User: The target is the bacterial ribosomal processing cysteine protease Prp: MLEIRILDKKDAICVRAEGHTGYAEEGKDIVCAGVSALLQTLLMWLAEEYGDRLEVEKRKGFLQVTFPAEEKSRFVFSVFLKGLREIERIYSKHLDIKEVKNDV

The starting binder is a nanobody, numbered sequentially along its chain: QVQLQESGGGLVQAGGSLRLSCAASGSLSSYFYMGWYRQAPGKEREFVAAILINGGTFYADSVKGRFTISRDNAKNTVYLQMNSLKPEDTAVYYCAVERPLRLFGLYWGQGTQVTVSS

Computed backbone of the complex, before any changes:
Amino acid sequence: MLEIRILDKKDAICVRAEGHTGYAEEGKDIVCAGVSALLQTLLMWLAEEYGDRLEVEKRKGFLQVTFPAEEKSRFVFSVFLKGLREIERIYSKHLDIKEVKNDV
Amino acid sequence: QVQLQESGGGLVQAGGSLRLSCAASGSLSSYFYMGWYRQAPGKEREFVAAILINGGTFYADSVKGRFTISRDNAKNTVYLQMNSLKPEDTAVYYCAVERPLRLFGLYWGQGTQVTVSS
Repeated sequence: MLEIRILDKKDAICVRAEGHTGYAEEGKDIVCAGVSALLQTLLMWLAEEYGDRLEVEKRKGFLQVTFPAEEKSRFVFSVFLKGLREIERIYSKHLDIKEVKNDV
Repeated sequence: QVQLQESGGGLVQAGGSLRLSCAASGSLSSYFYMGWYRQAPGKEREFVAAILINGGTFYADSVKGRFTISRDNAKNTVYLQMNSLKPEDTAVYYCAVERPLRLFGLYWGQGTQVTVSS
């Protein structure tokens, strides 16, 4: 199971991805490939747009990225989230996405 | 098969500079993420700097303004320019790369020792 947790704050969005999709062997896991394409593309856009305002922690089986929340970043993120939700809908045993709004 | 070879480590006095190199066996354009990590004795391996295939860069707060990551696609080499070195920068430095479509699939080099004396 790959778990994606999205914390939506007023000024920032934090996306945490942890675990493994576990659909198939490494190199043959189409669920991993799809999620990776979306997250890697999002990370490229965030890096170009926000530079040193982007916070990234990356290690084995873990990626956390925190970026400024504004009209532009929310719009772009919503496109990637739509793709991720469709993968989750079809492969629900391998991908779990939770969004959490933080009112504090 | 991914093969990474770091070089450029050594002993340097505080305030000095070193440039680390990471030679990859294949084209750098085949990697999404190219990064440097370091591990001091008794500590966990920590992120230092990374460059994405599109040229985007990231740095740990502890090295911002002192270290610069870059790459030379013609030489299939990633560089870490380390300036204003401090004793706390003493560690084994590891090169790491990640292929497209393989989330969290880092490949590691053997590491190069950097020692900063006061």

Reply: All the structures and outcomes here are a structural model's predictions, plausible but untested by experiment.

User: The first trial is Leu106→Glu in the binder's CDR3, where the leucine only grazes target Lys58. Is it worth pursuing?

Reply: Not for binding, which is predicted to be about unchanged. Glu106 forms a salt bridge with Lys58, but binder Tyr37 loses its hydrogen bond to that lysine's backbone. Gains and losses may cancel, and the starting design stays.

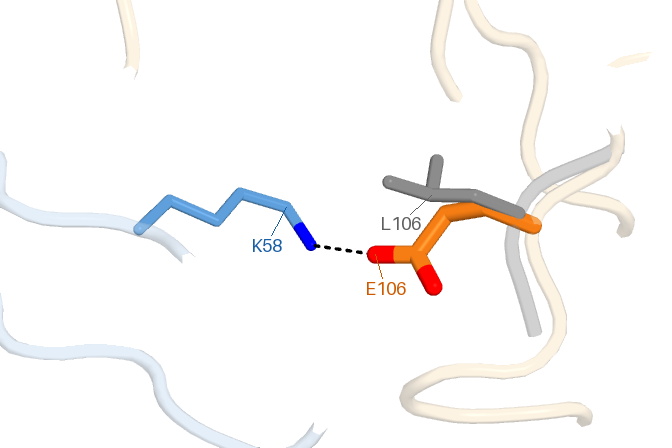
Leu106→Glu beside target Lys58, with the old side chain gray, the new one orange and target residues blue. Each close-up shows one of several predicted models, with close polar atoms joined by dashes; the text follows the consensus of the predictions, so the two can differ.

User: Next is Asn54→Arg/Phe104→Val. In CDR2, Asn54 touches target Met44 and hydrogen-bonds to its backbone. In CDR3, Phe104 rests against target Leu2, Ala17, Gly61, Phe62 and Leu63. What is the net effect?

Reply: A large predicted loss, with no reliable bound arrangement. Valine may underfill that mostly nonpolar patch, or arginine may fit poorly beside Met44; the pair can't be separated.

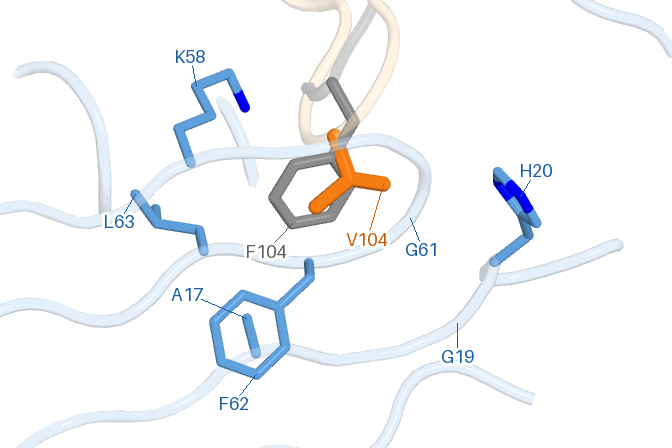
Phe104→Val with target Ala17, Gly61, Phe62 and Leu63.

User: Say whether Phe32→Pro raises binding. This CDR1 ring lies against target Gln40, Leu43 and Met44.

Reply: It doesn't; predicted binding falls sharply, and the model can't place the binder confidently. Proline removes a broad face from the target's helix and restricts the loop's backbone, either of which could be responsible.

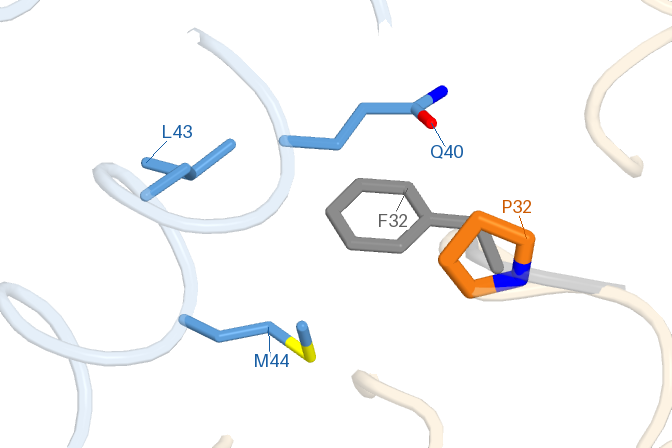
Phe32→Pro, laid onto the earlier design's pose, with target Gln40, Leu43 and Met44.

User: Assess whether Tyr107→Arg damages binding. This CDR3 tyrosine just brushes target Glu26.

Reply: It doesn't; modelled binding is stable. Arg107 makes a salt bridge with Glu26, but charge pairs on a loop often repay little more than the cost of shedding water, which may apply here. The swap isn't kept.

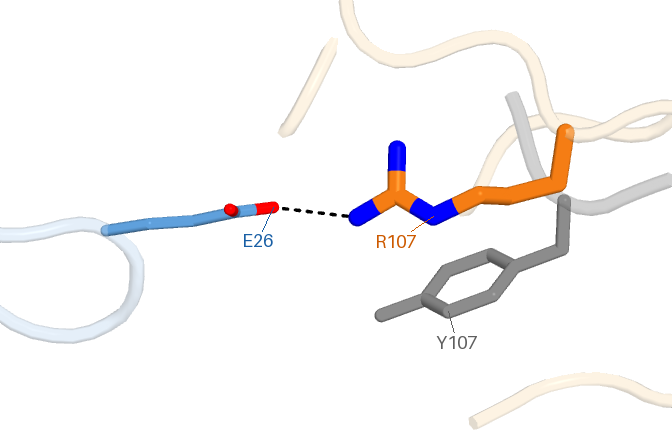
Tyr107→Arg beside target Glu26.

User: How would binding shift with Leu101→Thr in CDR3? The leucine contacts target Ala33 and Ala37, and its backbone hydrogen-bonds to Gln40.

Reply: It is predicted to weaken. Thr101 keeps the hydrogen bond and Ala33 but loses Ala37. A shorter, more polar side chain probably covers these helix alanines less well, and a new salt bridge from binder Arg102 to target Glu26 doesn't compensate.

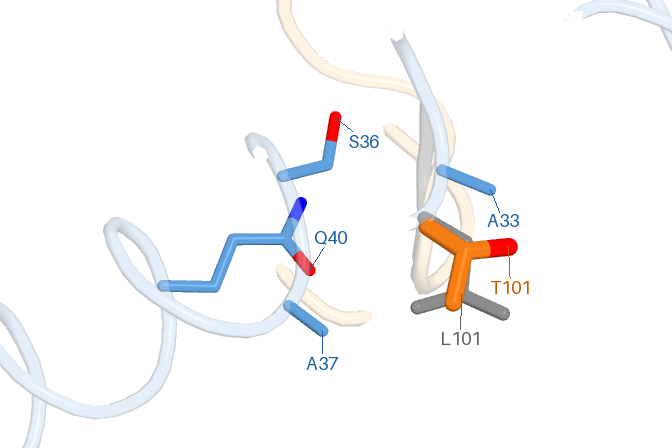
Leu101→Thr with target Ala33, Ser36, Ala37 and Gln40.

User: Briefly, what is the expected effect of Leu52→Phe? This CDR2 leucine sits on target Leu43 and Met44.

Reply: It is expected to diminish binding. Phe52 touches target Ala47 instead of those two, suggesting that the rigid ring can't settle where the branched leucine fits. The starting design is still the best so far.

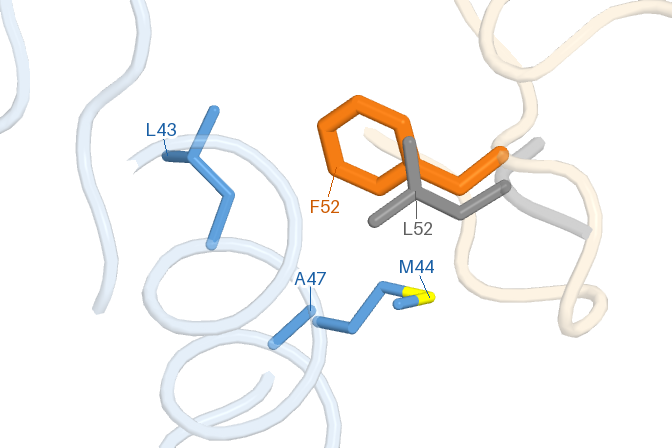
Leu52→Phe with target Leu43, Met44 and Ala47.

User: Is Phe58→Val/Phe104→Glu worth pursuing? Binder Phe58, in CDR2, covers target Leu43, Ala47, Leu54 and Val56, while Phe104 occupies the patch around target Phe62 and Leu63.

Reply: No, it is predicted to bind far worse, with no dependable pose. Removing two rings at once plausibly costs too much nonpolar contact, though neither swap can be blamed alone.

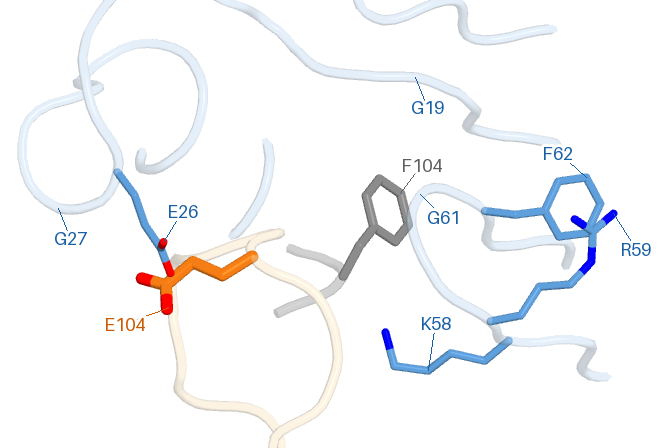
Phe104→Glu, laid onto the earlier design's pose, with target Gly19, Lys58, Gly61 and Phe62.

User: What is the net effect of Phe58→Leu/Gly105→Tyr? Phe58 has those same contacts, and Gly105 in CDR3 has no consistent ones.

Reply: A net gain in predicted binding, making this the best design so far. Leu58 retains target Leu43, Ala47 and Val56, while Tyr105 reaches target His20 and Glu26. Binder Tyr107 also gains a hydrogen bond to Glu26, though Asn54 loses its bond to target Met44. The added surface at 105 may help, but the credit belongs to the pair.

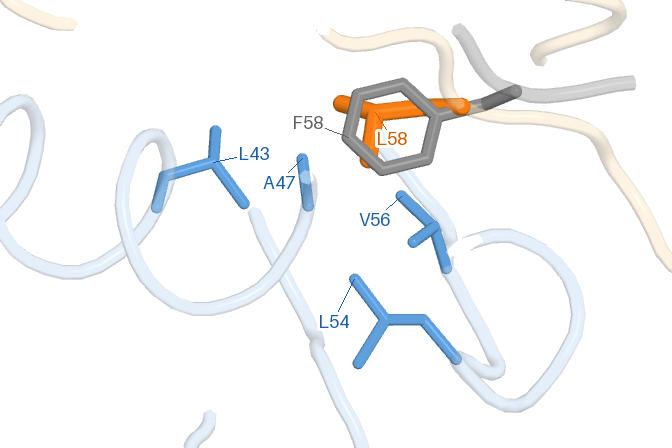
Phe58→Leu with target Leu43, Ala47, Leu54 and Val56.

User: Say whether Phe104→Asp raises binding in this new design. The ring still contacts target Leu2, Ala17 and Gly61 through Leu63.

Reply: It doesn't; computed binding is flat, and Phe104 stays. Asp104 only skims target Gly19 and Gly61. The contacts don't explain why losing so much packing costs so little.

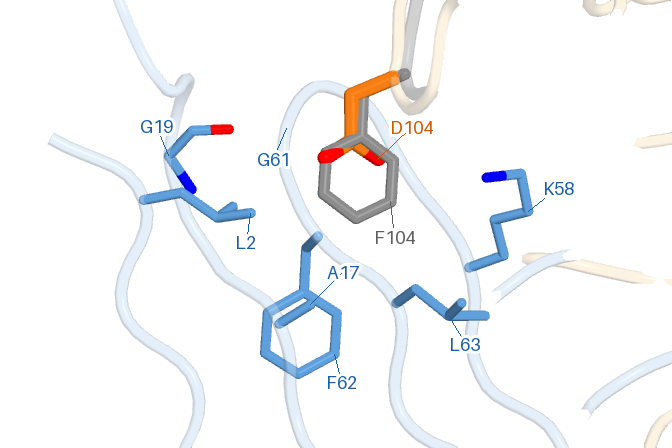
Phe104→Asp with target Leu2, Ala17, Gly19, Gly61, Phe62 and Leu63.

User: Assess whether Tyr33→Trp damages binding. This CDR1 tyrosine leans on target Lys58.

Reply: It doesn't; predicted binding improves, and this becomes the best design so far. Trp33 keeps Lys58 and adds target Leu43 and Val56. Its larger double ring probably bridges nonpolar surfaces on the helix and the neighboring strand.

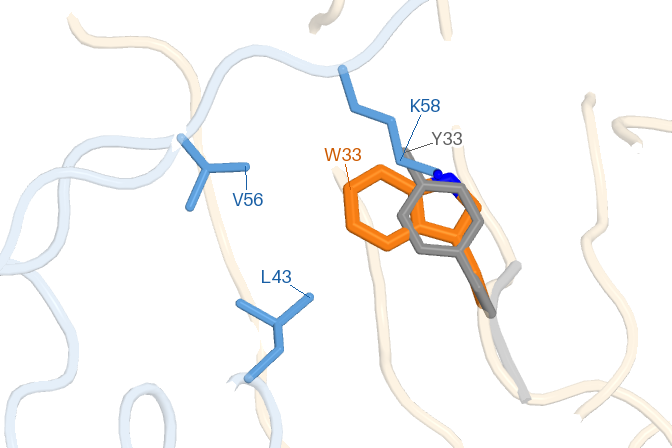
Tyr33→Trp with target Leu43, Val56 and Lys58.

User: How would binding shift with Tyr105→Lys? The tyrosine lies against target His20 and Glu26.

Reply: It would probably not shift, by the model's estimate. Lys105 forms a salt bridge with Glu26 but leaves His20, and binder Tyr107 loses its hydrogen bond to Glu26. That looks like an even trade, so Tyr105 remains.

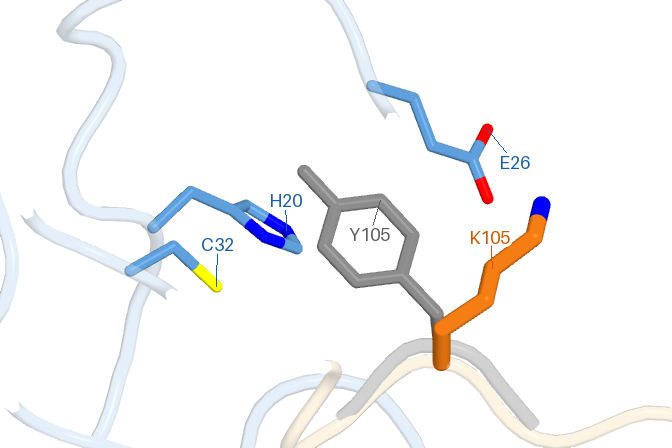
Tyr105→Lys with target His20, Glu26 and Cys32.

User: In short, what should I expect from Leu103→Lys/Tyr105→Trp? In CDR3, Leu103 touches target Ser36 and Leu39, with a backbone hydrogen bond to Ser36. Tyr105 touches target His20 and Glu26.

Reply: It is expected to diminish binding greatly. Lys103 moves to target Glu26 and Trp105 to Lys60, while binder Glu98 and Arg99 lose hydrogen bonds to target Gln40. The loop appears to rearrange, perhaps because a charge suits the leucine's site poorly, though tryptophan's bulk could also be responsible.

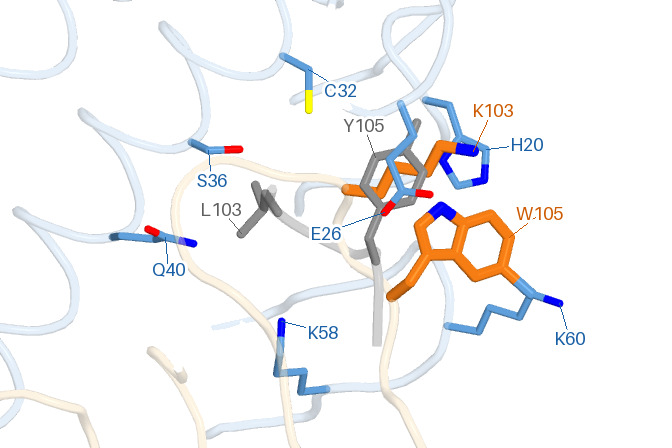
Leu103→Lys/Tyr105→Trp with target His20, Glu26, Ser36, Gln40 and Lys60.

User: Is Leu106→Glu worth pursuing in the best design so far? Here the leucine grazes target Lys58 and Arg59.

Reply: Yes, it is predicted to bind far better, and it is carried forward. Glu106 lies against target Lys60 and hydrogen-bonds to the backbone of Gly61. Binder Phe47 gains target Lys58 and Phe104 gains Glu18, although binder Tyr37 and Glu98 each lose a hydrogen bond. The same swap was neutral earlier, so the intervening changes probably let the glutamate settle differently along this positively charged stretch.

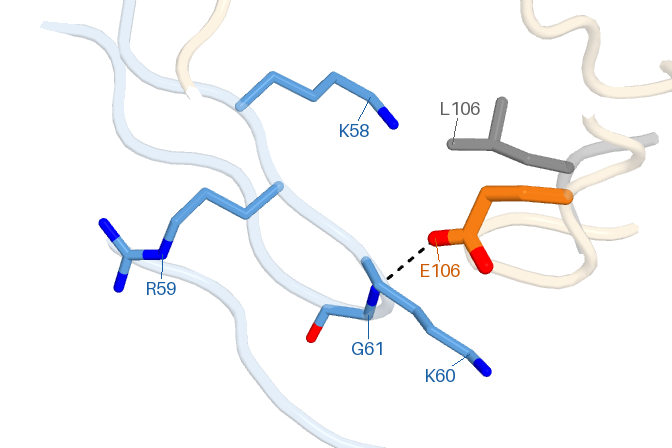
Leu106→Glu with target Lys58, Arg59, Lys60 and Gly61.

User: What is the net effect of Phe104→Ile? The ring now touches target Leu2, Ala17, Glu18 and Gly61 through Leu63.

Reply: A large net loss in predicted binding. Ile104 gives up Leu2 and Glu18 and picks up His20, while binder Glu106 leaves target Lys60 for a salt bridge with Lys58. Since aspartate was tolerated at 104 before Glu106 arrived, lost packing alone is a poor explanation. The ring may now help hold the loop in its favorable arrangement.

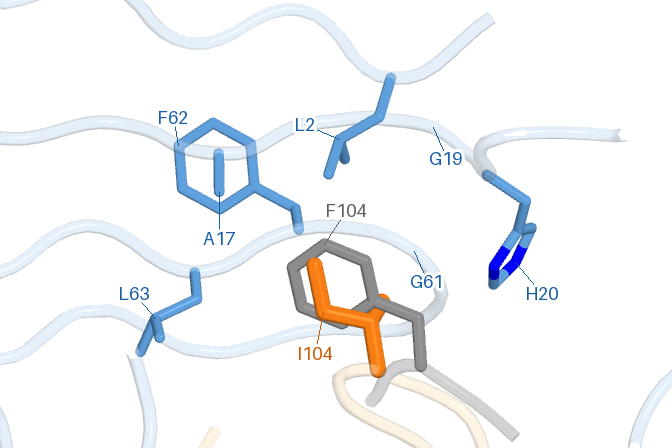
Phe104→Ile with target Leu2, Ala17, His20, Phe62 and Leu63.

User: Say whether Ile53→Arg raises binding. This CDR2 residue has only slight contact with target Met44.

Reply: It doesn't; modelled binding is flat, and the swap is dropped. Arg53 is equally marginal, so this side chain probably matters little, even though binder Asn54 regains its hydrogen bond to the backbone of Met44.

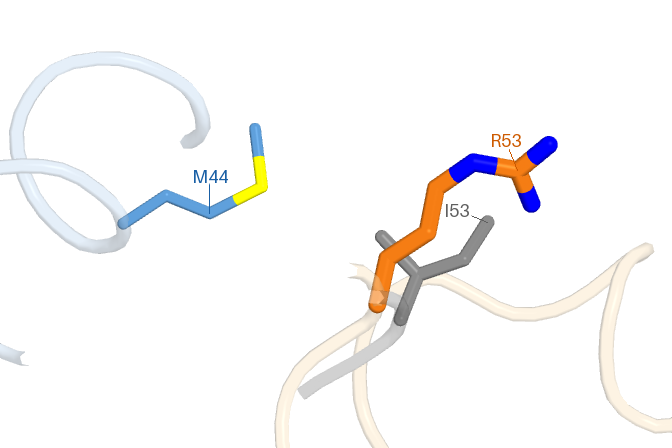
Ile53→Arg beside target Met44.

User: Assess whether Leu101→Gly/Glu106→Leu damages binding. Leu101 covers target Ala33 and Ala37 and bonds to Gln40 through its backbone; Glu106 contacts target Lys60 and Gly61.

Reply: It does; predicted binding suffers badly. Gly101 keeps only the backbone bond, and Leu106 rests on target Arg59 instead. Both swaps probably contribute, since shortening 101 hurt before and the other reverses a large gain, but their shares are unknown.

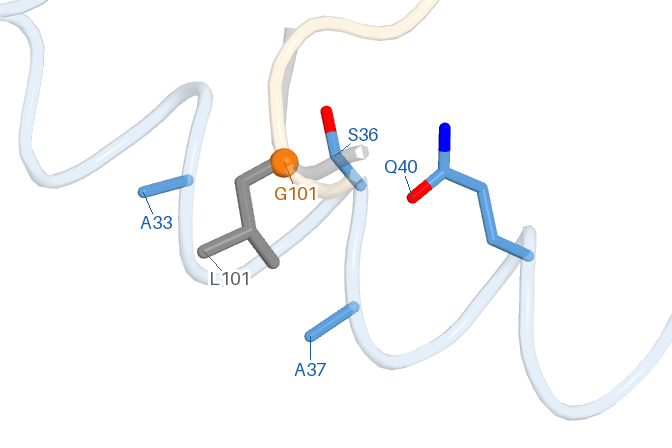
Leu101→Gly with target Ala33, Ser36, Ala37 and Gln40.

User: How would binding shift with Leu58→Trp? The leucine sits on target Leu43, Ala47 and Val56.

Reply: It is predicted to weaken, so Leu58 stays. Trp58 loses Ala47 and reaches target Lys58 and Leu63, while binder Trp33 and Leu52 lose target Leu43, and Phe47 loses Val56. The bulky ring seems to crowd its neighbors off their contacts.

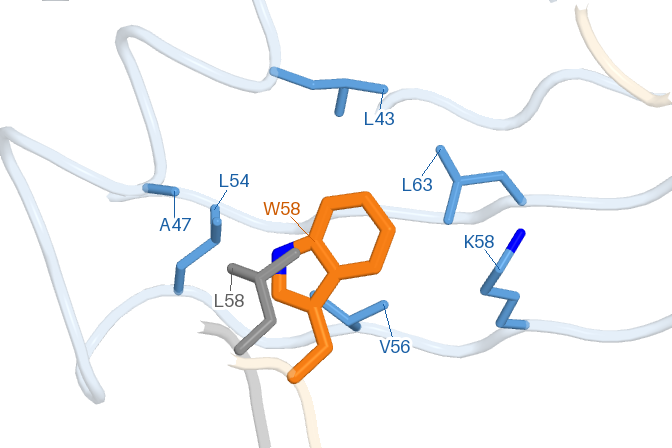
Leu58→Trp with target Leu43, Ala47, Val56, Lys58 and Leu63.

User: Which design is best overall?

Reply: The one carrying Tyr33→Trp/Phe58→Leu/Gly105→Tyr/Leu106→Glu, which has a confidently modelled interface and is predicted to bind far better than the start: QVQLQESGGGLVQAGGSLRLSCAASGSLSSYFWMGWYRQAPGKEREFVAAILINGGTLYADSVKGRFTISRDNAKNTVYLQMNSLKPEDTAVYYCAVERPLRLFYEYWGQGTQVTVSS

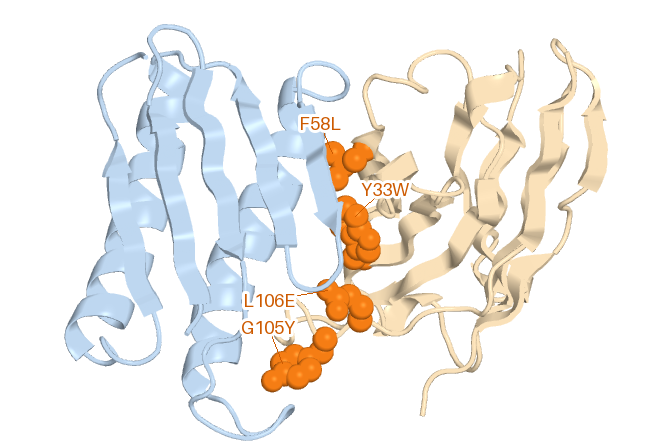
The final complex, with the target pale blue, the binder pale orange and side chains that differ from the start as orange spheres.

User: What does this target want from a binder?

Reply: The predictions favor well-fitted nonpolar cover over the target's Leu43, Met44, Ala47 and Val56. The binder supplies it with phenylalanine at 32, tryptophan at 33 and leucines at 52 and 58. Extra bulk pays at 33, but phenylalanine at 52, tryptophan at 58 and proline at 32 are best avoided.

In CDR3, they favor leucines at 101 and 103 along the target helix from Ala33 to Gln40, with backbone hydrogen bonds to Gln40 and Ser36. Avoid shortening 101; the evidence for 103 comes only from a paired swap. Phenylalanine at 104, against target Phe62 and Leu63, works with glutamate at 106 beside target Lys60 and Gly61, though the importance of each depends on the surrounding design. Position 105 accepts tyrosine or lysine near target Glu26.

Binder Glu98 keeps its salt bridge to target Lys58, but adding salt bridges to Lys58 or Glu26 brings no predicted gain in itself. The predictions favor side chains that fit the target while leaving their neighbors' packing intact.